A tyrosine on one of the target's strands meets two helices of the starting binder, at a site rich in aromatic and aliphatic side chains. The target is a lipoyl-binding domain-containing protein, and the binder is a 63-residue minibinder. Every structure and every verdict on binding here is computed rather than measured.

Target sequence: MVKKKKVIYHGREFIIELLDNQQIQIDGYVFSPKVVQQAENRFKVTFGKYSFILEKINGKFYLEGEEVDINIRPYIEVENSIINSNLPKNSNVKAPIPGKIFQILVKEQDIVKKGQELLILEAMKMRNRILAPISGKITKIFPKPGDNVFQDQELISIMQNSKE

Starting binder: DEELLELYALFLAIAARFMERVLRRRARGGGGSSEEEEELLREMMKRFPRVYEIVRERMRRQQ

Backbone model:
């Protein structure tokens, strides 16, 4: 089961997804932070060679002693049915950065949900999981594993679907 | 699980703090930034333009 949260940070909305093995995905970018609890309310978060101290005091969060303006809400998945038409709309999933297709996790004609993993794009020695932007049926998969792709290159077509 | 997900949500703030540190070093003309730091900054700016906007606003207020 994939857990997601909606996060409001300085008045801006983000979706955070917890992946297997305690990796997280934010805006299509996967991070593997290491979290070590140093005390009941104090945590050391490390990524690469950088470390930060987080504290949770009375339901508020502090980063290196400074209160963080962050609000975390349950993520509510809304059915993305056809809004304005009897016909499903098509959505093209594009590469957010240049890279190499490491793995394709879906097949043509598969039914997917918004946020479902579609493929893994390897870029800058990191594996980026590409998620479905809408719920629907996979109509076309353009690349193959091993292919190099450009930024904004079309990867997968999804036809928004409803139960009609 | 819920507690862990809350901690991971704070990664936005960590990314912002990292960007702010590197950008301030560059603004001062200091040689404190490594090539690794600069590369990671560029990646974060591409991936998190909205967080980068927050960082710019915070840095501007401190002038």
């Amino acid at each position: 089961m994939v857990k997601k949260k909606k996060v409001i940070y300085h008045g801006r909305e983000f979706i955070i997804e917890l992946l297997d093995n305690q990796q997280i995905q934010i805006d299509g970018y996967v991070f593997s932070p290491k979290v070590v609890q140093q005390a009941e309310n104090r945590f050391k978060v490390t990524f690469g060679k950088y470390s930060f101290i987080l504290e949770k005091i009375n339901g508020k969060f502090y980063l290196e002693g400074e209160e963080v303006d962050i609000n975390i809400r349950p993520y509510i998945e809304v059915e993305n049915s056809i809004i304005n038409s009897n016909l499903p709309k098509n959505s093209n999933v594009k590469a957010p950065i240049p890279g190499k297709i490491f793995q394709i996790l879906v097949k043509e004609q598969d039914i997917v949900k918004k946020g479902q993993e579609l493929l893994i794009l390897e870029a800058m020695k990191m594996r980026n999981r590409i998620l479905a932007p809408i719920s629907g049926k996979i109509t076309k998969i353009f690349p193959k594993p091993g292919d190099n792709v450009f930024q904004d290159q079309e990867l997968i077509s999804i036809m928004q679907n409803s139960k009609e | 699980d819920e507690e862990l997900l809350e901690l991971y949500a704070l990664f936005l703030a960590i990314a912002a703090r990292f960007m702010e540190r590197v950008l301030r070093r560059r603004a001062r003309g200091g040689g404190g930034s490594s090539e690794e730091e600069e590369e990671l900054l560029r990646e974060m700016m591409k991936r998190f333009p909205r967080v980068y906007e927050i960082v710019r606003e915070r840095m501007r207020r401190q002038q």

Each mutant is made from, and compared with, the best design so far, called the template. All mutations are in the binder.

## Mutant 1

Problem: What happens with phenylalanine in place of Leu4 and tyrosine in place of Phe18, both in helix 1?

Solution: Predicted binding is about the same, so the template stays. Phe4 reaches target Val35, where leucine has no steady partner, while Tyr18 keeps target Phe52 but loses Tyr50. Gain and loss may cancel.

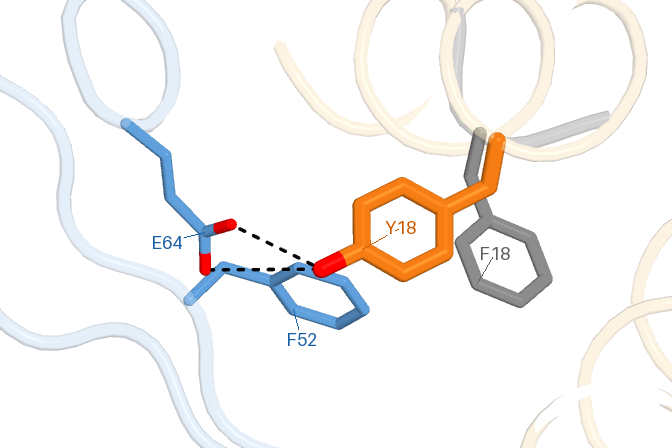
Tyrosine in place of Phe18 near target Phe52 and Glu64, with the old binder laid onto the new pose (old side chain gray, new orange, target residues blue). Here and below, any dashes link polar atoms that lie close in one sampled model; the text follows the consensus of the predictions, so the two can differ.

## Mutant 2

Problem: What follows from phenylalanine in place of Ile14 (helix 1), lysine in place of Ser34 (loop) and aspartate in place of Glu37 (helix 2)?

Solution: Predicted binding hardly moves, and the template stands. Ile14 nestles among target Val45, Phe47, Phe52, Leu54 and Leu63, whereas phenylalanine keeps only Phe52. Positions 34 and 37 both loosen from target Tyr50. New contacts earlier in helix 1 may compensate.

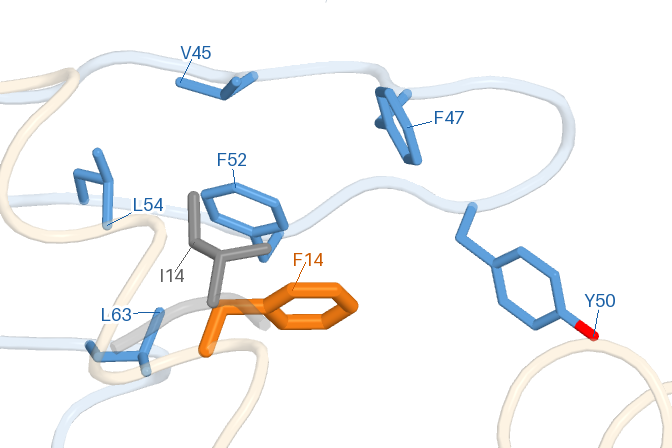
Phenylalanine in place of Ile14, with target Val45, Phe47, Phe52, Leu54 and Leu63.

## Mutant 3

Problem: How does valine in place of Ile54, in helix 3, fare?

Solution: It is predicted neither to boost nor to diminish binding, and is not kept. Valine still meets target Tyr9, His10 and Arg12, so isoleucine's extra carbon seems dispensable.

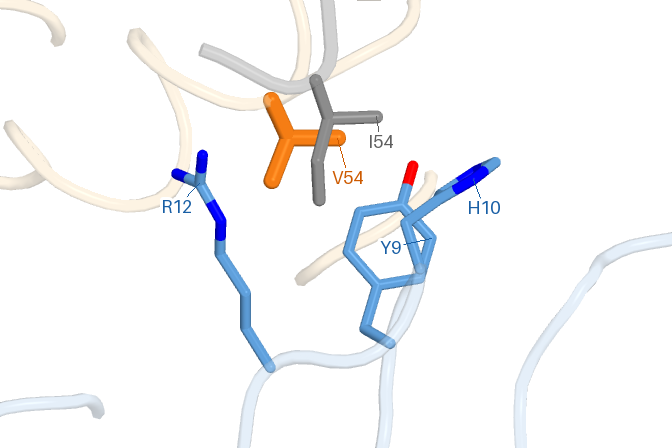
Valine in place of Ile54, with target Tyr9, His10 and Arg12.

## Mutant 4

Problem: What about lysine in place of Leu5 and valine in place of Phe11, both in helix 1?

Solution: Predicted stability is essentially unchanged, as is the template. Lys5 keeps target Leu18 but leaves Lys3 and Lys5 of the target. Val11 retains target Phe47 and trades Ile26, Phe31 and Pro33 for Ile24. The contacts do not explain why these losses cost so little.

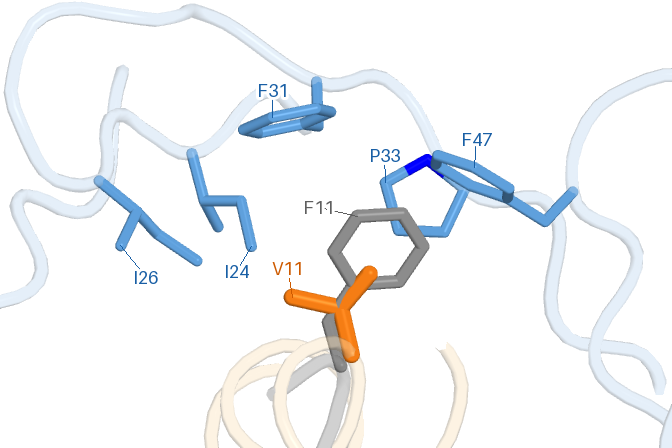
Valine in place of Phe11, with target Ile24, Ile26, Phe31, Pro33 and Phe47.

## Mutant 5

Problem: Does valine in place of Leu4, in helix 1, matter?

Solution: Predicted binding stays level, and leucine remains. Neither side chain makes steady contact with the target, which probably explains the indifference.

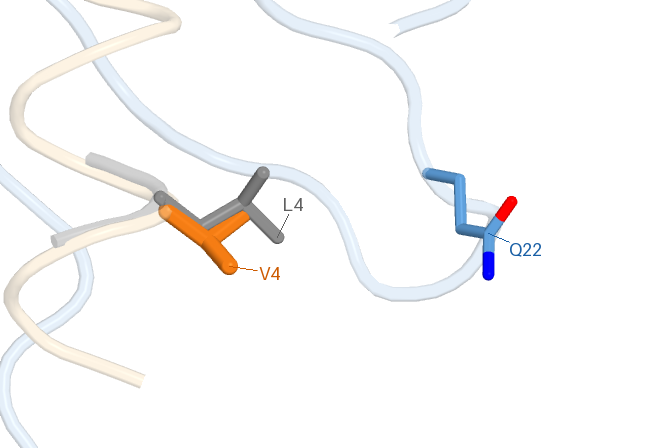
Valine in place of Leu4, with target Gln22.

## Mutant 6

Problem: What comes of lysine in place of Arg50, in helix 3?

Solution: The complex is predicted to be about as stable, so arginine stays. Both residues form a salt bridge with target Asp27, hydrogen-bond to the backbone of Glu13 and lie against Phe14. Either long, positive side chain apparently serves.

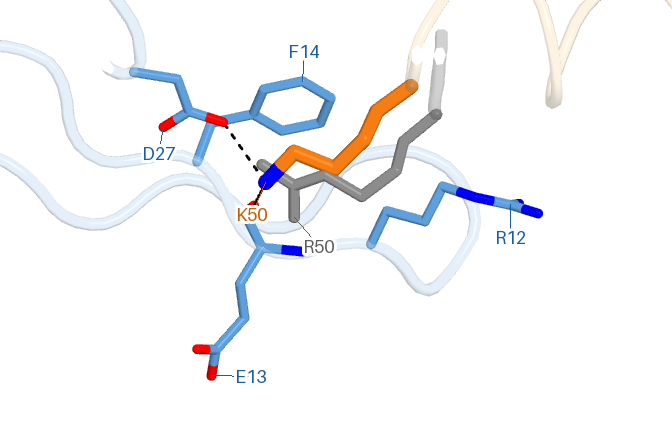
Lysine in place of Arg50, with target Glu13, Phe14 and Asp27.

## Mutant 7

Problem: What is the effect of leucine in place of Glu3 (opening loop), alanine in place of Leu7 (helix 1) and phenylalanine in place of Met44 (helix 2)?

Solution: The trio is predicted to stabilize the complex and becomes the template. Glu3 has no steady partner, but Leu3 rests on target Phe43 and Lys56. Ala7 still touches target Phe43, now joined by binder Leu4, and Phe44 preserves the contact with target Phe47. Fuller nonpolar cover of target Phe43 may help, though no single mutation can be credited.

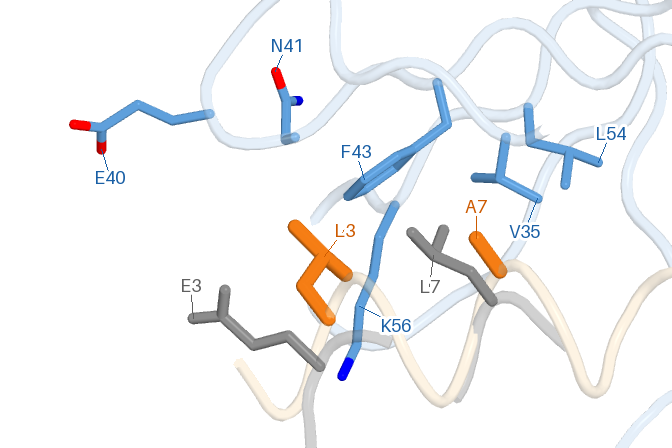
Alanine in place of Leu7 and leucine in place of Glu3, with target Phe43, Leu54 and Lys56.

## Mutant 8

Problem: How does the complex respond to isoleucine in place of Ala16, in helix 1?

Solution: Predicted binding is weaker, and alanine is retained. Both side chains touch target Tyr9, but with isoleucine, binder Leu12 loses that ring, and binder Ile14 and Phe18 lose target Phe47. The bulkier, branched residue probably nudges the helix out of its seat.

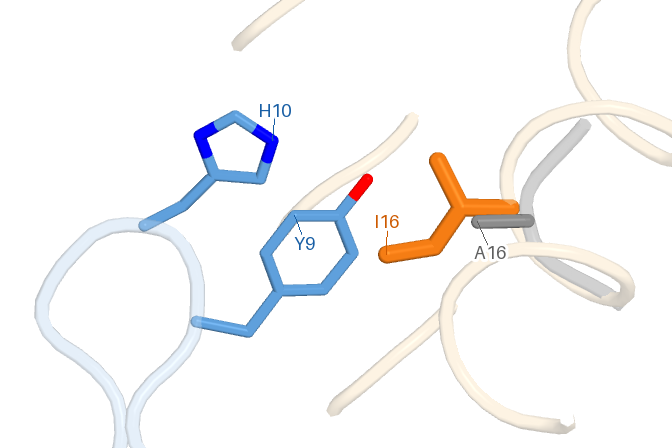
Isoleucine in place of Ala16, with target Tyr9 and His10.

## Mutant 9

Problem: What does glutamine in place of Arg58, in helix 3, do?

Solution: It makes little predicted difference and is left behind. Glutamine touches target His10 as arginine does, suggesting that this contact needs no charge. Elsewhere, binder Glu53 loses its salt bridge to target Arg12, while binder Tyr8 gains a hydrogen bond to the backbone of target Asn21.

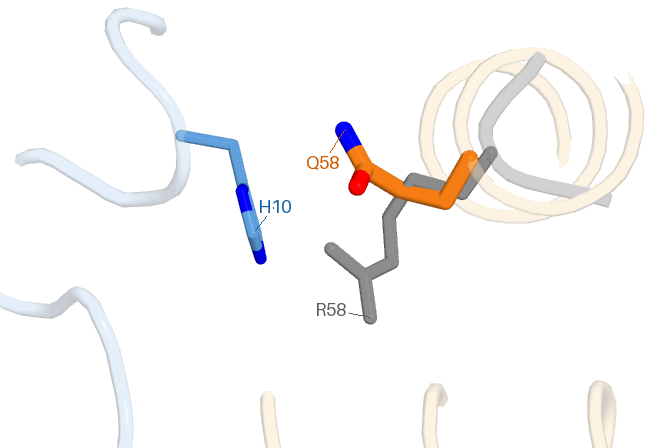
Glutamine in place of Arg58, with target His10.

## Mutant 10

Problem: What results from methionine in place of Glu2, in the opening loop?

Solution: This mutation is predicted to boost binding and enters the template. Glutamate forms a salt bridge with target Lys5. Methionine instead lies among target Asn41, Phe43, Leu54, Glu55, Lys56 and Phe61, and its backbone hydrogen-bonds to that of target Glu40. Burying a flexible, nonpolar side chain seems worth more than the charge pair.

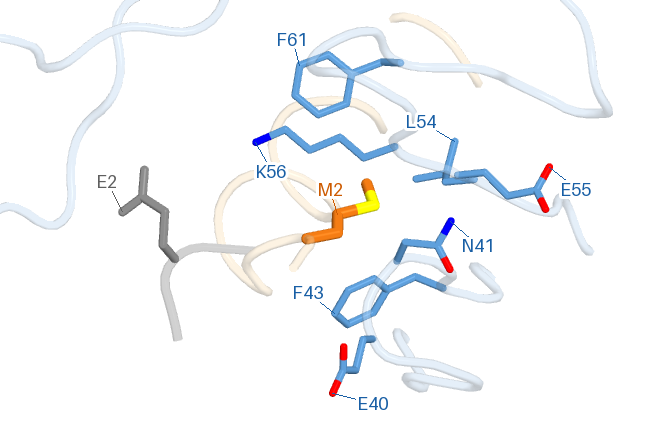
Methionine in place of Glu2 among target Glu40, Phe43, Leu54, Lys56 and Phe61, with the old binder laid onto the new pose.

## Mutant 11

Problem: What happens with tryptophan in place of Arg50, in helix 3?

Solution: Predicted binding is far weaker, so the template holds. Tryptophan touches target Arg12 and Phe14 but gives up the salt bridge to Asp27 and the hydrogen bond to the Glu13 backbone. Binder Val51 also loses target Phe14. Since lysine keeps both polar links at no evident cost, their loss is a likely cause, perhaps compounded by the ring's bulk.

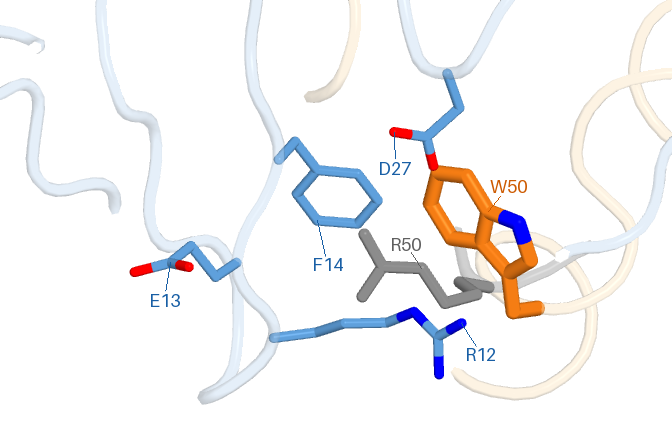
Tryptophan in place of Arg50, with target Arg12, Glu13, Phe14 and Asp27.

## Mutant 12

Problem: What follows from isoleucine in place of Glu6 and valine in place of Arg17 (helix 1), with asparagine in place of Leu40 (helix 2)?

Solution: The set is predicted to destabilize the complex severely and is dropped. No reliable binding arrangement emerges, so only the template's contacts offer clues. There, Glu6 pairs with target Lys56, Arg17 pairs with target Glu66, and Leu40 covers target Phe47 and Tyr50. The replacements cannot form those salt bridges, and asparagine is a polar neighbor for aromatic rings, but the blame cannot be divided.

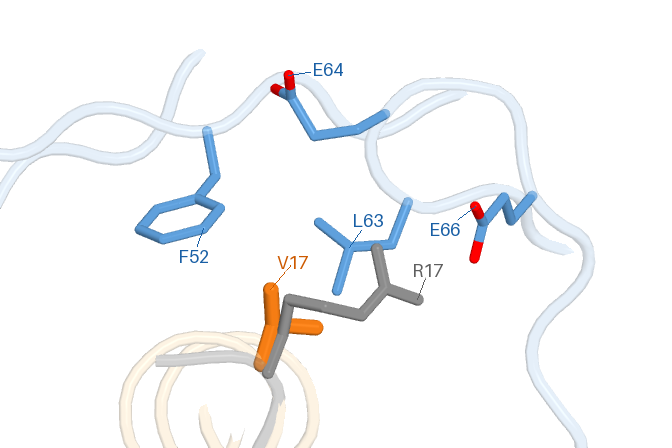
Valine in place of Arg17 near target Phe52, Leu63 and Glu66, with the mutant laid onto the template's pose.

## Mutant 13

Problem: How do lysine in place of Glu6 (helix 1) and tyrosine in place of Arg47 (helix 2) fare?

Solution: Together they are predicted to diminish binding sharply, and neither is kept. Lys6 holds only target Phe61, losing Ile72 and the salt bridge to Lys56, whose charge it now shares. Tyr47 keeps target Tyr29 but loses arginine's contacts with Phe31, Ile97 and Met124. Either mutation, or both, could be responsible.

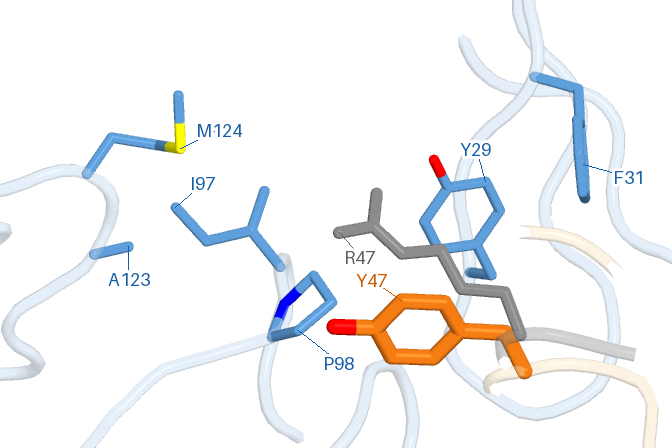
Tyrosine in place of Arg47, with target Tyr29, Phe31, Ile97 and Met124.

## Mutant 14

Problem: What about asparagine in place of Leu40 and phenylalanine in place of Arg47 (helix 2), with alanine in place of Phe48 (the following loop)?

Solution: Predicted binding falls steeply, leaving the template in place. The mutant has no dependable modelled position. In the template, Leu40 meets target Phe47 and Tyr50, Arg47 meets target Tyr29 and Phe31, and Phe48 meets target Ile26 and Phe31. Disturbing so much packing on aromatic residues at once plausibly unseats the binder.

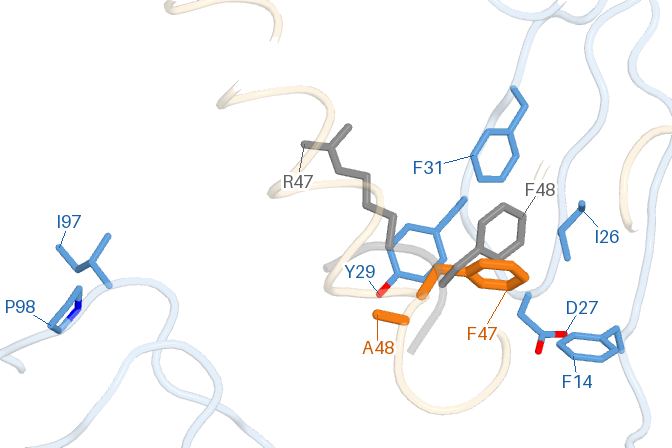
Phenylalanine in place of Arg47 and alanine in place of Phe48, with target Ile26, Tyr29 and Phe31.

## Mutant 15

Problem: Does serine in place of Asp1, at the start of the chain, matter?

Solution: Predicted binding is stronger, and this mutant becomes the template. Aspartate only grazes target Glu40 and Lys56, whereas serine settles against Glu40. Removing a negative charge beside that glutamate may relieve repulsion.

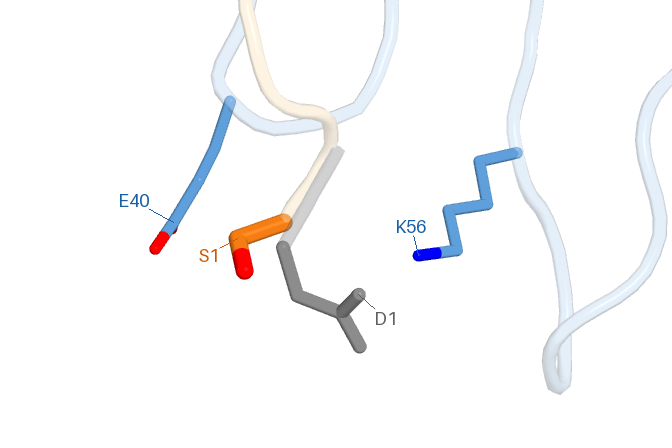
Serine in place of Asp1, with target Glu40 and Lys56.

## Mutant 16

Problem: What comes of glutamate in place of Leu5 (helix 1) and leucine in place of Phe48 (loop)?

Solution: The pair is predicted to stabilize the complex and is carried forward. Glu5 keeps leucine's contacts with target Lys5 and Leu18 and adds a salt bridge to target Lys3. Leu48 covers target Ile26 and Phe31, as phenylalanine does. Binder Ala9 and Leu12 also gain nonpolar contacts. The new charge pair is a plausible contributor, but neither mutation is tested alone.

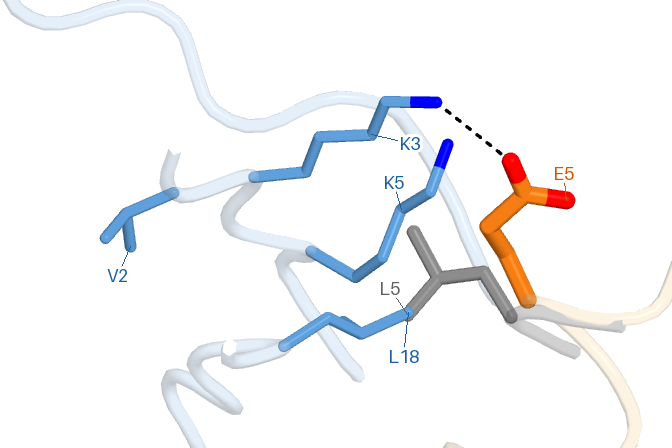
Glutamate in place of Leu5, with target Lys3, Lys5 and Leu18.

## Mutant 17

Problem: What does lysine in place of Ile14, in helix 1, do?

Solution: It is predicted to diminish binding greatly, so isoleucine stays. Lysine keeps target Phe52 and Leu63 but loses Val45 and Leu54. Phenylalanine, in mutant 2, loses more contacts without evident harm, so the likelier problem is an unpaired charge in a nonpolar pocket.

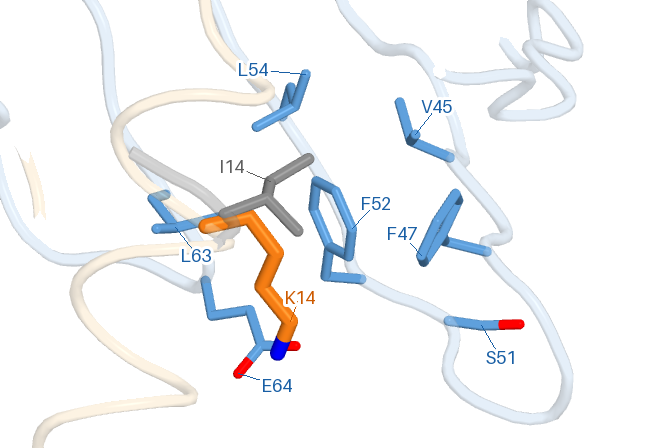
Lysine in place of Ile14, with target Val45, Phe52, Leu54 and Leu63.

## Mutant 18

Problem: What is the effect of alanine in place of Glu6 (helix 1), glutamate in place of Phe44 (helix 2) and tryptophan in place of Ile54 (helix 3)?

Solution: The complex is predicted to be much less stable, and the template survives. The mutant cannot be placed with confidence. Alanine cannot pair with target Lys56, glutamate brings charge where Phe44 meets target Phe31 and Phe47, and tryptophan may crowd target Tyr9, His10, Arg12 and Phe14. Their separate effects are unknown.

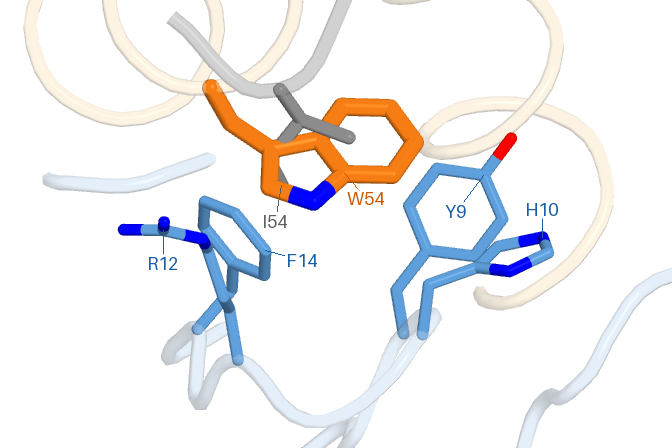
Tryptophan in place of Ile54, with target Tyr9, His10, Arg12 and Phe14.

## What the target wants

The best design is mutant 16, which also carries the mutations of mutants 7, 10 and 15. Its predicted binding is far stronger than the starting binder's, and its modelled interface is confident.

Final binder: SMLLEEAYALFLAIAARFMERVLRRRARGGGGSSEEEEELLREFMKRLPRVYEIVRERMRRQQ

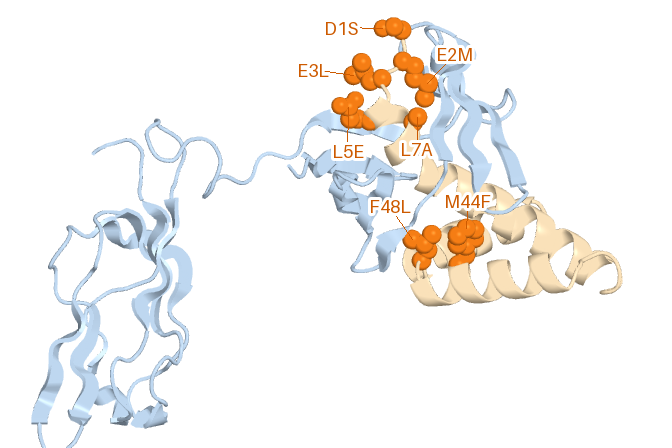
The final complex, with the target pale blue, the binder pale orange and side chains that differ from the start as orange spheres.

The predictions favor a largely nonpolar face on helix 1, with binder Tyr8, Leu10, Phe11, Leu12 and Ile14 against the target's strands and a small residue at position 16 beside target Tyr9. They favor neutral serine at position 1 and methionine at position 2, next to target Phe43 and Phe61. Nonpolar residues at binder positions 40, 44 and 48 cover target Ile26, Phe31, Phe47 and Tyr50, and isoleucine or valine suits position 54.

Around this core, the predictions favor complementary charges, most clearly arginine or lysine at binder position 50 for target Asp27. Binder Glu5, Glu6 and Arg17 pair with target Lys3, Lys56 and Glu66, respectively, though none is tested alone.

They disfavor lysine at binder position 14, isoleucine at 16 and tryptophan at 50. Replacing binder Glu6, Leu40 or Arg47 also looks risky: every mutant that does so has much weaker predicted binding, although each carries other mutations too.